# Nanobody design review: an ASCH domain-containing protein

The starting design was a 119-residue nanobody (VHH) modelled against an ASCH domain-containing protein from Verrucomicrobia bacterium SCN 57-15.

Target: MILSFGLAKAPALAKTKTVTRRDWSDKYASQFRPGTIHSAWTAAPYARGKFIGKIEIISIQREALVNLSKSREYAREELRKEGGLWTLPEFLKLFEELRFGHPFRVEFKWL

Starting design: QVQLQESGGGLVQAGGSLRLSCAASGIIGRVVYSAWYRQTPGKQRERIAIIFSDGDTGYVDSVKGRFTISRDDAKNTMYLQMNSLIPEDTAVYYCNLAQARYRDAEEFWGRGTQVTVSS

Folding the sequences together gives this model.
């Protein structure tokens, strides 16, 4: 599959981003099982996206955004893995603005 | 296709003020946020200010209290008011906008405007 990074392009290009949160259906998310390999792009190819690299899925599960508020250490680590662009209030505000329901937390490694 | 155009850059004395503008065209979805970045040679581009669609703002510590991001929705234009400028504020300033469509989002960039602060 292709994973597009329309936001947080710089940490994706630098391959320092290892977690992304997606508002996917269960059916669509089922294609990203742990151990599966996918292509990362800055946008879809038809939108003039650039290939970044290959990724392997480590884990995928729905995670309530409120979990980020329960532990400062967890939030700090998660914000770093998301690319380090956001403070916690900004990150939570972003998801409110995106109108995500119950997003999947997708953790991956660069190959 | 969203296009962003910055204006208002230039040369200014330390302690002075500038107001940057970013005009947007081609918006076809919901604007999630707009932001200002800056970049000095040899360094990574840094986001210094952000404004969300509901008007909430965020700033990096180095500009907090001196810079103000604002927006005029009728003109599709975002602003950065820069007060108490110091030579370390010398950079190329870029506007950035994130648009949401169909459960996805994409950011767009302006071409940049130079700000030079002389001592």
């Amino acid at each position: 599959m292709i994973l597009s990074f329309g936001l947080a392009k710089a940490p994706a290009l630098a391959k320092t981003k290892t977690v992304t949160r997606r508002d996917w259906s269960d059916k669509y998310a089922s294609q990203f099982r742990p151990g599966t390999i996918h292509s990362a792009w800055t946008a879809a190819p038809y939108a003039r996206g650039k290939f970044i690299g290959k990724i392997e899925i480590i884990s995928i599960q729905r995670e309530a955004l409120v979990n980020l508020s329960k532990s400062r250490e967890y939030a700090r680590e998660e914000l770093r893995k998301e690319g380090g662009l956001w403070t916690l209030p900004e990150f939570l505000k972003l998801f409110e603005e995106l109108r995500f329901g119950h997003p999947f937390r997708v953790e991956f490694k660069w190959l | 296709q969203v296009q962003l155009q910055e204006s208002g850059g230039g040369l200014v004395q330390a302690g002075g003020s500038l107001r940057l503008s970013c005009a947007a065209s081609g918006i076809i979805g919901r604007v999630v946020y707009s932001a200002w970045y800056r970049q000095t040679p040899g360094k990574q581009r840094e986001r210094i200010a952000i404004i969300f669609s509901d008007g909430d703002t965020g700033y990096v510590d180095s500009v907090k209290g001196r810079f103000t991001i604002s927006r005029d929705d009728a003109k599709n234009t975002m602003y950065l008011q820069m007060n108490s400028l110091i030579p370390e504020d010398t950079a190329v300033y870029y506007c950035n906008l994130a648009q949401a469509r169909y459960r996805d989002a994409e950011e767009f960039w302006g071409r940049g405007t130079q700000v030079t602060v002389s001592s």

Binder CDR1 and CDR2 lay against the target helix bearing E90, K93, L94, E97 and L98. Binder Y33, I50 and framework R47 gathered around target W86, while CDR3 reached the target loop at G6 and L7. Numbering is sequential along each chain, not an antibody scheme. All structures and effects were computed, not measured experimentally.

## CDR2 and the target helix

The first design made S53->R + D54->S. Binder S53 had hydrogen-bonded to target E97, and D54 had formed a salt bridge with target K93 while sitting near E97. Relative to the start, the pair strengthened the predicted interaction and became the running best. S54 hydrogen-bonded to both target residues, while R53 approached the like-charged target R99. Relief of repulsion between two acids may have helped, although neither substitution was isolated.

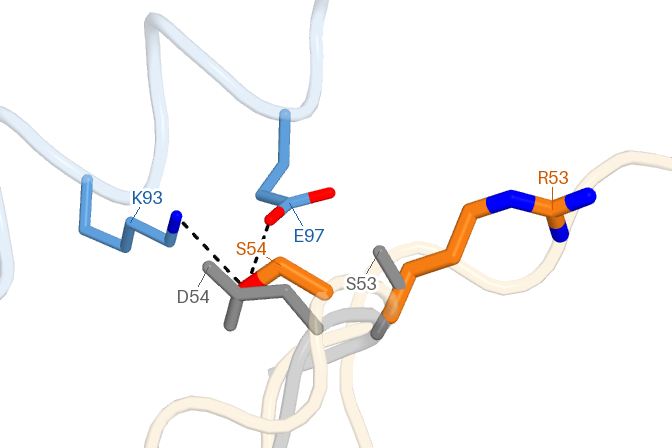
D54->S and S53->R beside target K93 and E97, with old side chains gray, new ones orange and target residues blue. These views use one predicted model apiece and draw its polar contacts as dashes; the text counts only contacts that most of the models share.

R53->G replaced the arginine near target R99. It was predicted to be favorable for binding and was kept. Glycine made only light contact with target E97, so the gain probably came from separating two positive charges.

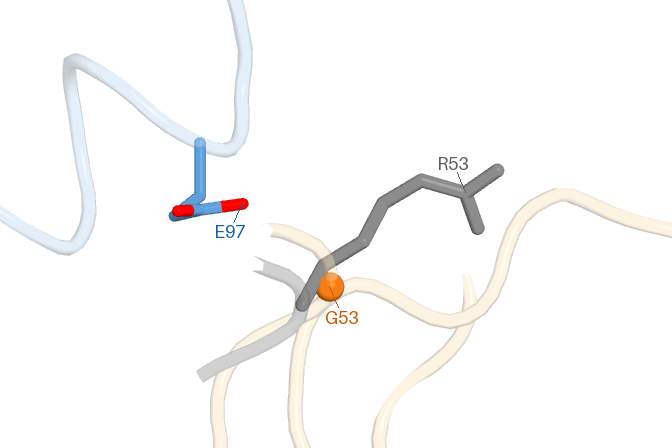
R53->G beside target E97.

## CDR2, CDR3 and the target loops

Next came D56->T + E106->D + E107->A. Binder D56 and E106 had formed salt bridges with target K93 and K9, respectively, and E107 had touched target G6, L7 and K9. Following these substitutions, the binder was predicted to bind more strongly, and all three were carried forward. T56 hydrogen-bonded to target K93, and A107 retained a backbone hydrogen bond with target G6. D106 settled against target A43 and A47, hydrogen-bonding to Y46 and the A44 backbone. The shorter acid may have suited that loop, but its share of the gain was unknown.

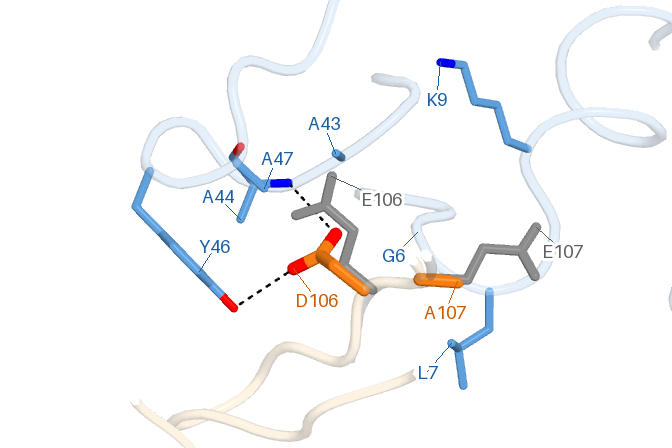
E106->D and E107->A among target G6, L7, K9, A43, A44, Y46 and A47.

F52->Y + F108->Y added hydroxyls to two binder rings. F52 had rested on target K93, L94 and E97, and F108 on target A47. Relative to the running best, the predicted interaction was neither stronger nor weaker, and the pair was not kept. Y52 lost the contact with target L94 and Y108 only grazed A47, apparently at little cost.

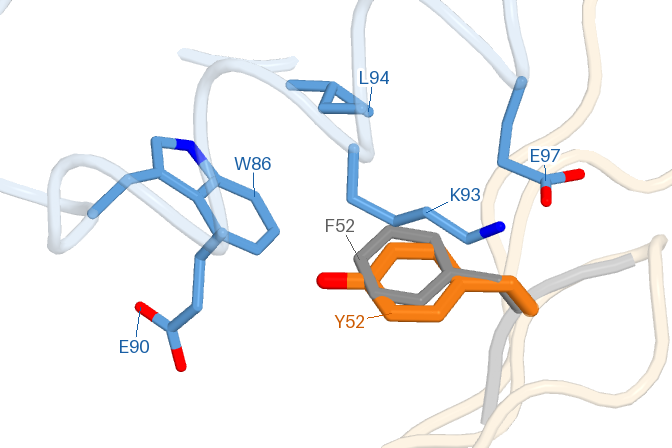
F52->Y with target W86, E90, K93, L94 and E97.

## CDR1 and CDR2 along the helix

R30->K + I50->L altered two sites. Binder R30 had hydrogen-bonded to the target E97 backbone and lain against R99, while I50 had touched target W86. The pair was predicted to be highly unfavorable for binding and was dropped. K30 kept the hydrogen bond but left target R99, and L50 met target E90 instead of W86. Either loss of packing could have mattered, conservative as both substitutions looked.

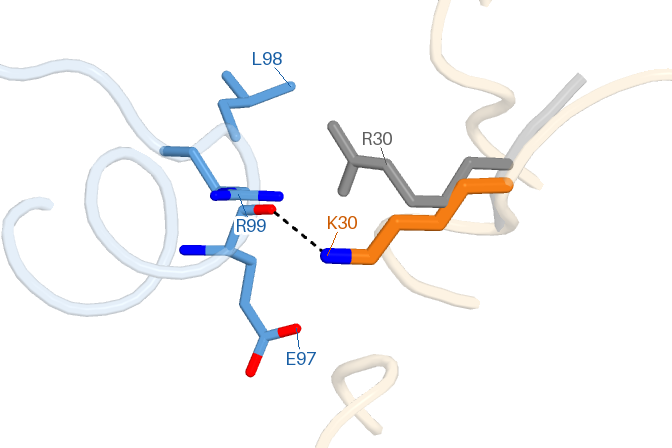
R30->K beside target E97, L98 and R99.

R30->K + F52->N again replaced the arginine at target E97 and R99, along with the ring on target K93, L94 and E97. Following this pair, the binder was predicted to bind far more weakly, and the running best stood. The binder could not be placed reliably, so no contacts could explain the result.

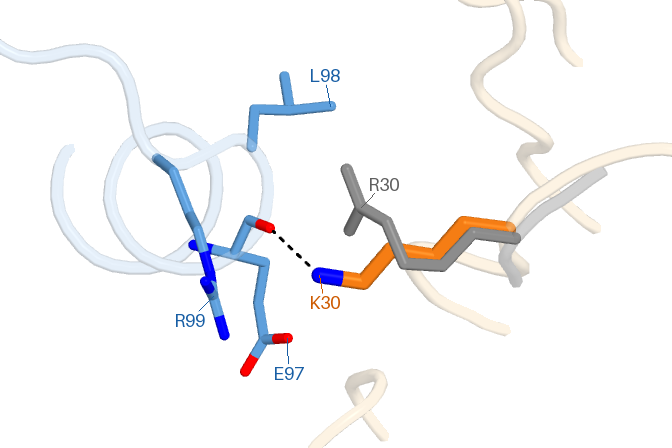
R30->K with target E97, L98 and R99.

## Around target Y46 and W86

Q99->L changed a binder CDR3 residue that had only brushed target Y46. Relative to the running best, it left the predicted interaction about the same and was not adopted. Leucine made equally little contact, suggesting a peripheral position.

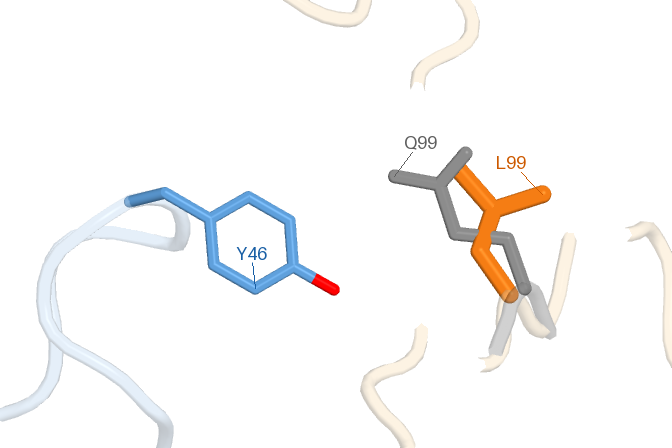
Q99->L near target Y46.

Y33->W enlarged the binder CDR1 ring that had rested against target W86 and L94. It was computed to be strongly unfavorable for binding and was discarded. Tryptophan kept both contacts and added target L7, while binder F52 lost touch with target L94. The bulkier ring may have disturbed neighboring packing, or the tyrosine hydroxyl may have mattered.

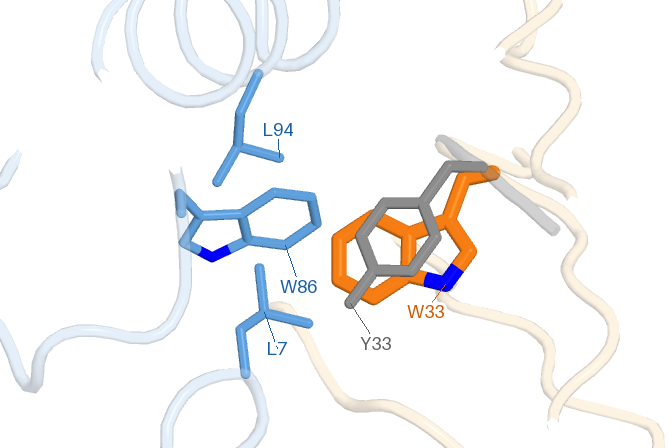
Y33->W among target L7, W86 and L94.

## The helix face and adjoining loops

G53->S + S54->G swapped two binder neighbors. G53 had hydrogen-bonded through its backbone to target E97, and S54 had bonded to target K93 and E97. Following the swap, the binder was expected to bind about as strongly as before, and the running best stayed. S53 and the G54 backbone both hydrogen-bonded to target E97, which perhaps compensated for the bonds removed.

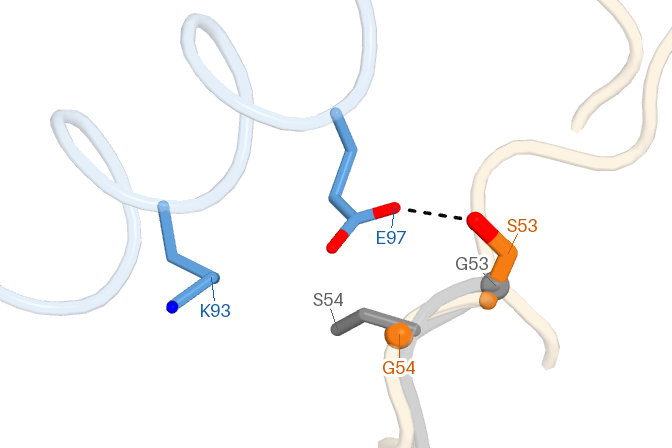
G53->S and S54->G beside target K93 and E97.

Y33->F + D106->I removed polar groups. Binder Y33 had touched target W86 and L94, and D106 had hydrogen-bonded to target A44 and Y46. Relative to the running best, the pair weakened the predicted interaction and was not kept. F33 preserved the ring's contacts and added target L7, while I106 leaned on target Y46 without either hydrogen bond. Those lost bonds were a plausible cause, though the missing hydroxyl could have contributed.

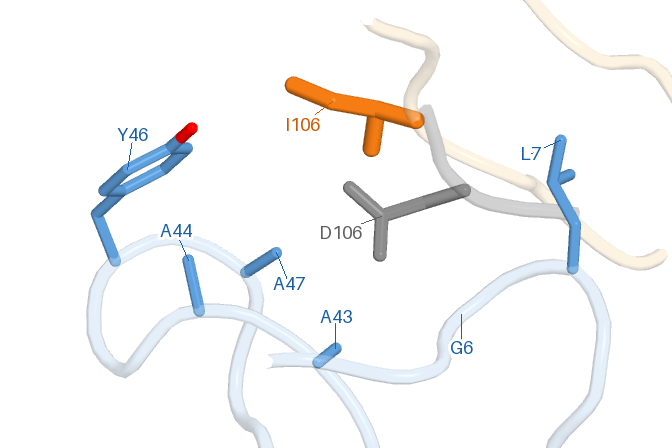
D106->I with target G6, L7, A43, A44, Y46 and A47.

F52->Q put a flexible amide in place of the binder ring on target K93, L94 and E97. It was predicted to be very unfavorable for binding and was dropped. Glutamine missed target L94, and binder T56 lost its hydrogen bond to target K93. The helix seemed to need a broad, flat partner here.

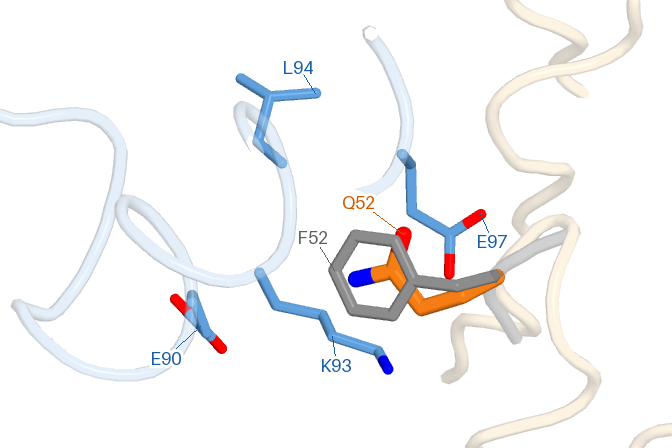
F52->Q against target E90, K93, L94 and E97.

F52->Y, now alone, modified that same ring on target K93, L94 and E97. Following it, predicted binding was essentially unchanged, and phenylalanine stayed. Tyrosine missed target L94 just as glutamine had, suggesting that the aromatic ring mattered more than that particular contact.

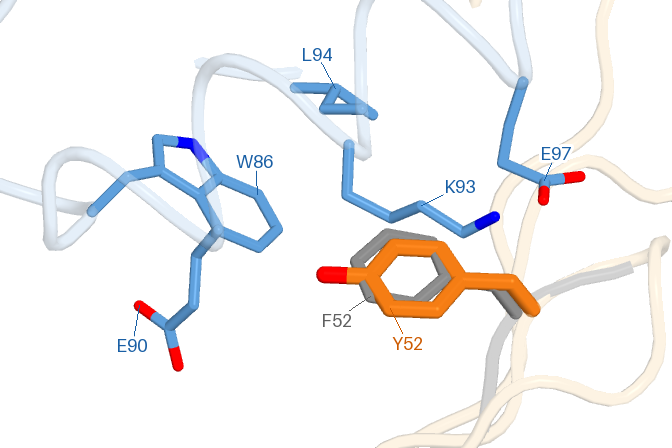
F52->Y beside target W86, E90, K93, L94 and E97.

F52->H + D104->W + A105->S changed the ring on the helix and two CDR3 residues. Binder D104 had hydrogen-bonded to target S4 and touched A44, while A105 had touched target L7. Relative to the running best, the modelled interaction was weaker, and none was kept. H52 missed target L94, S105 stayed on target L7, and W104 spread over target S4, A44, P45 and Y46 without the hydrogen bond. Binder D106 also lost its bond to target Y46. Either the smaller, more polar histidine or crowding in CDR3 could have been responsible.

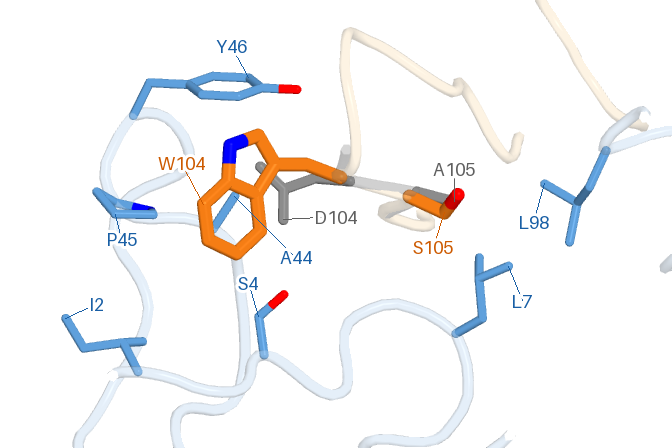
D104->W and A105->S with target S4, L7, A44, P45 and Y46.

## Between target L7, W86 and R99

Y33->R + F52->Y + S54->R replaced binder residues that had touched target W86 and L94 (Y33), lain along the helix (F52), and hydrogen-bonded to target K93 and E97 (S54). The combination was predicted to be highly unfavorable for binding and was set aside. R33 only skimmed target L7 and L94, and binder R47 and I50 both lost target W86. Y52 stayed on target K93 and E97. R54 formed a salt bridge with target E96 but approached R99. Lost packing and charge repulsion were likely causes, since F52->Y alone had been neutral.

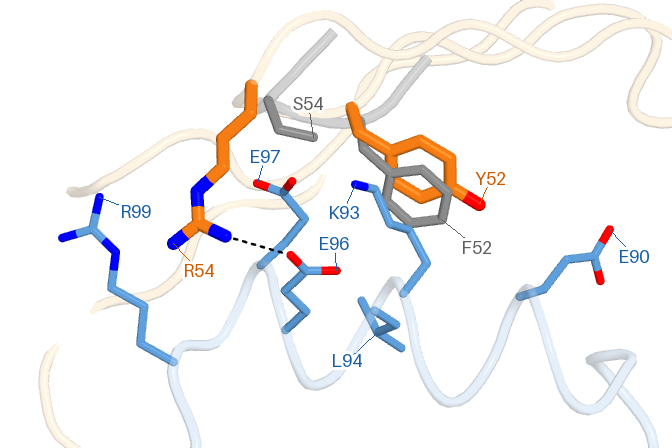
S54->R and F52->Y with target K93, L94, E96, E97 and R99.

G53->E + R101->F + A105->Y changed binder residues that had contacted target E97, Y46 and L7, respectively. Following these substitutions, the binder was predicted to bind about as strongly as before, and none was carried forward. E53 formed a salt bridge with target R99 but sat near the acidic E97. F101 stayed on target Y46, and Y105 touched target L7, L98 and F100, while binder D104 lost its hydrogen bond to target S4. Gains and losses may have cancelled.

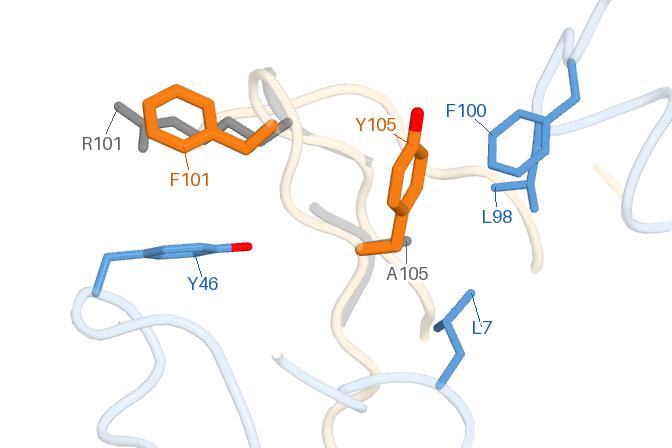
A105->Y and R101->F with target L7, Y46, L98 and F100.

Y33->M + S54->R replaced the binder ring on target W86 and L94 and the serine bonded to target K93 and E97. Relative to the running best, the pair made the predicted interaction much weaker and was rejected. M33 lost target W86 and scarcely reached L7 and L94, while R54 again neared target R99. Poor packing, repulsion or both probably contributed.

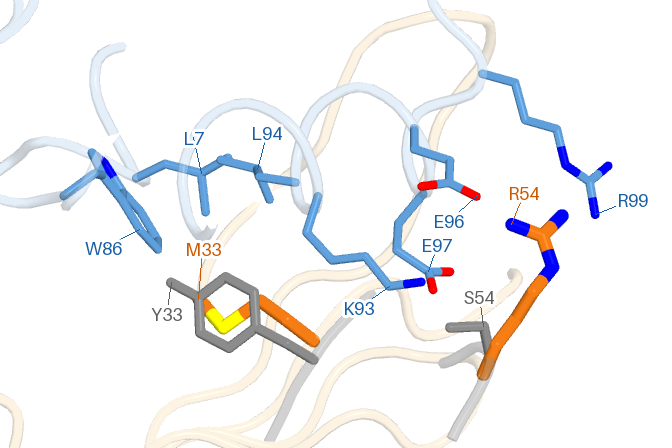
S54->R and Y33->M with target L7, W86, K93, L94, E97 and R99.

## The whole interface

The best design overall came from the third set of substitutions and was predicted to bind far more strongly than the start. It differed from the start by S53->G + D54->S + D56->T + E106->D + E107->A.

Final design: QVQLQESGGGLVQAGGSLRLSCAASGIIGRVVYSAWYRQTPGKQRERIAIIFGSGTTGYVDSVKGRFTISRDDAKNTMYLQMNSLIPEDTAVYYCNLAQARYRDADAFWGRGTQVTVSS

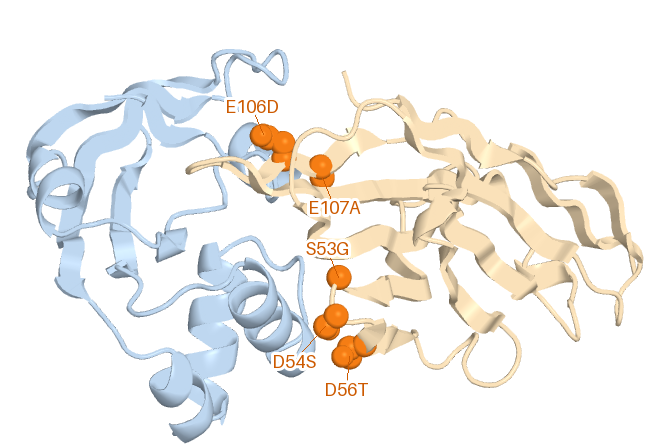
The final complex, with the target pale blue, the binder pale orange and side chains that differ from the start as orange spheres.

The predictions favored an aromatic core against target W86 and the helix, with tyrosine at binder position 33 and phenylalanine or tyrosine at 52. Tryptophan at 33 and glutamine at 52 were each very costly alone, and every design lacking Y33 fared worse. The results also supported keeping binder R30 and I50, although neither was changed alone.

Near target K93, E97 and R99, the predictions favored small, uncharged binder residues (G53, S54 and T56). They disfavored arginine at 53, and possibly at 54. In CDR3 they favored D106, hydrogen-bonded to the target loop at A44 and Y46, beside a small A107, though this evidence came from combined substitutions. Larger side chains that reached more of the target brought no predicted gain in the designs that carried them.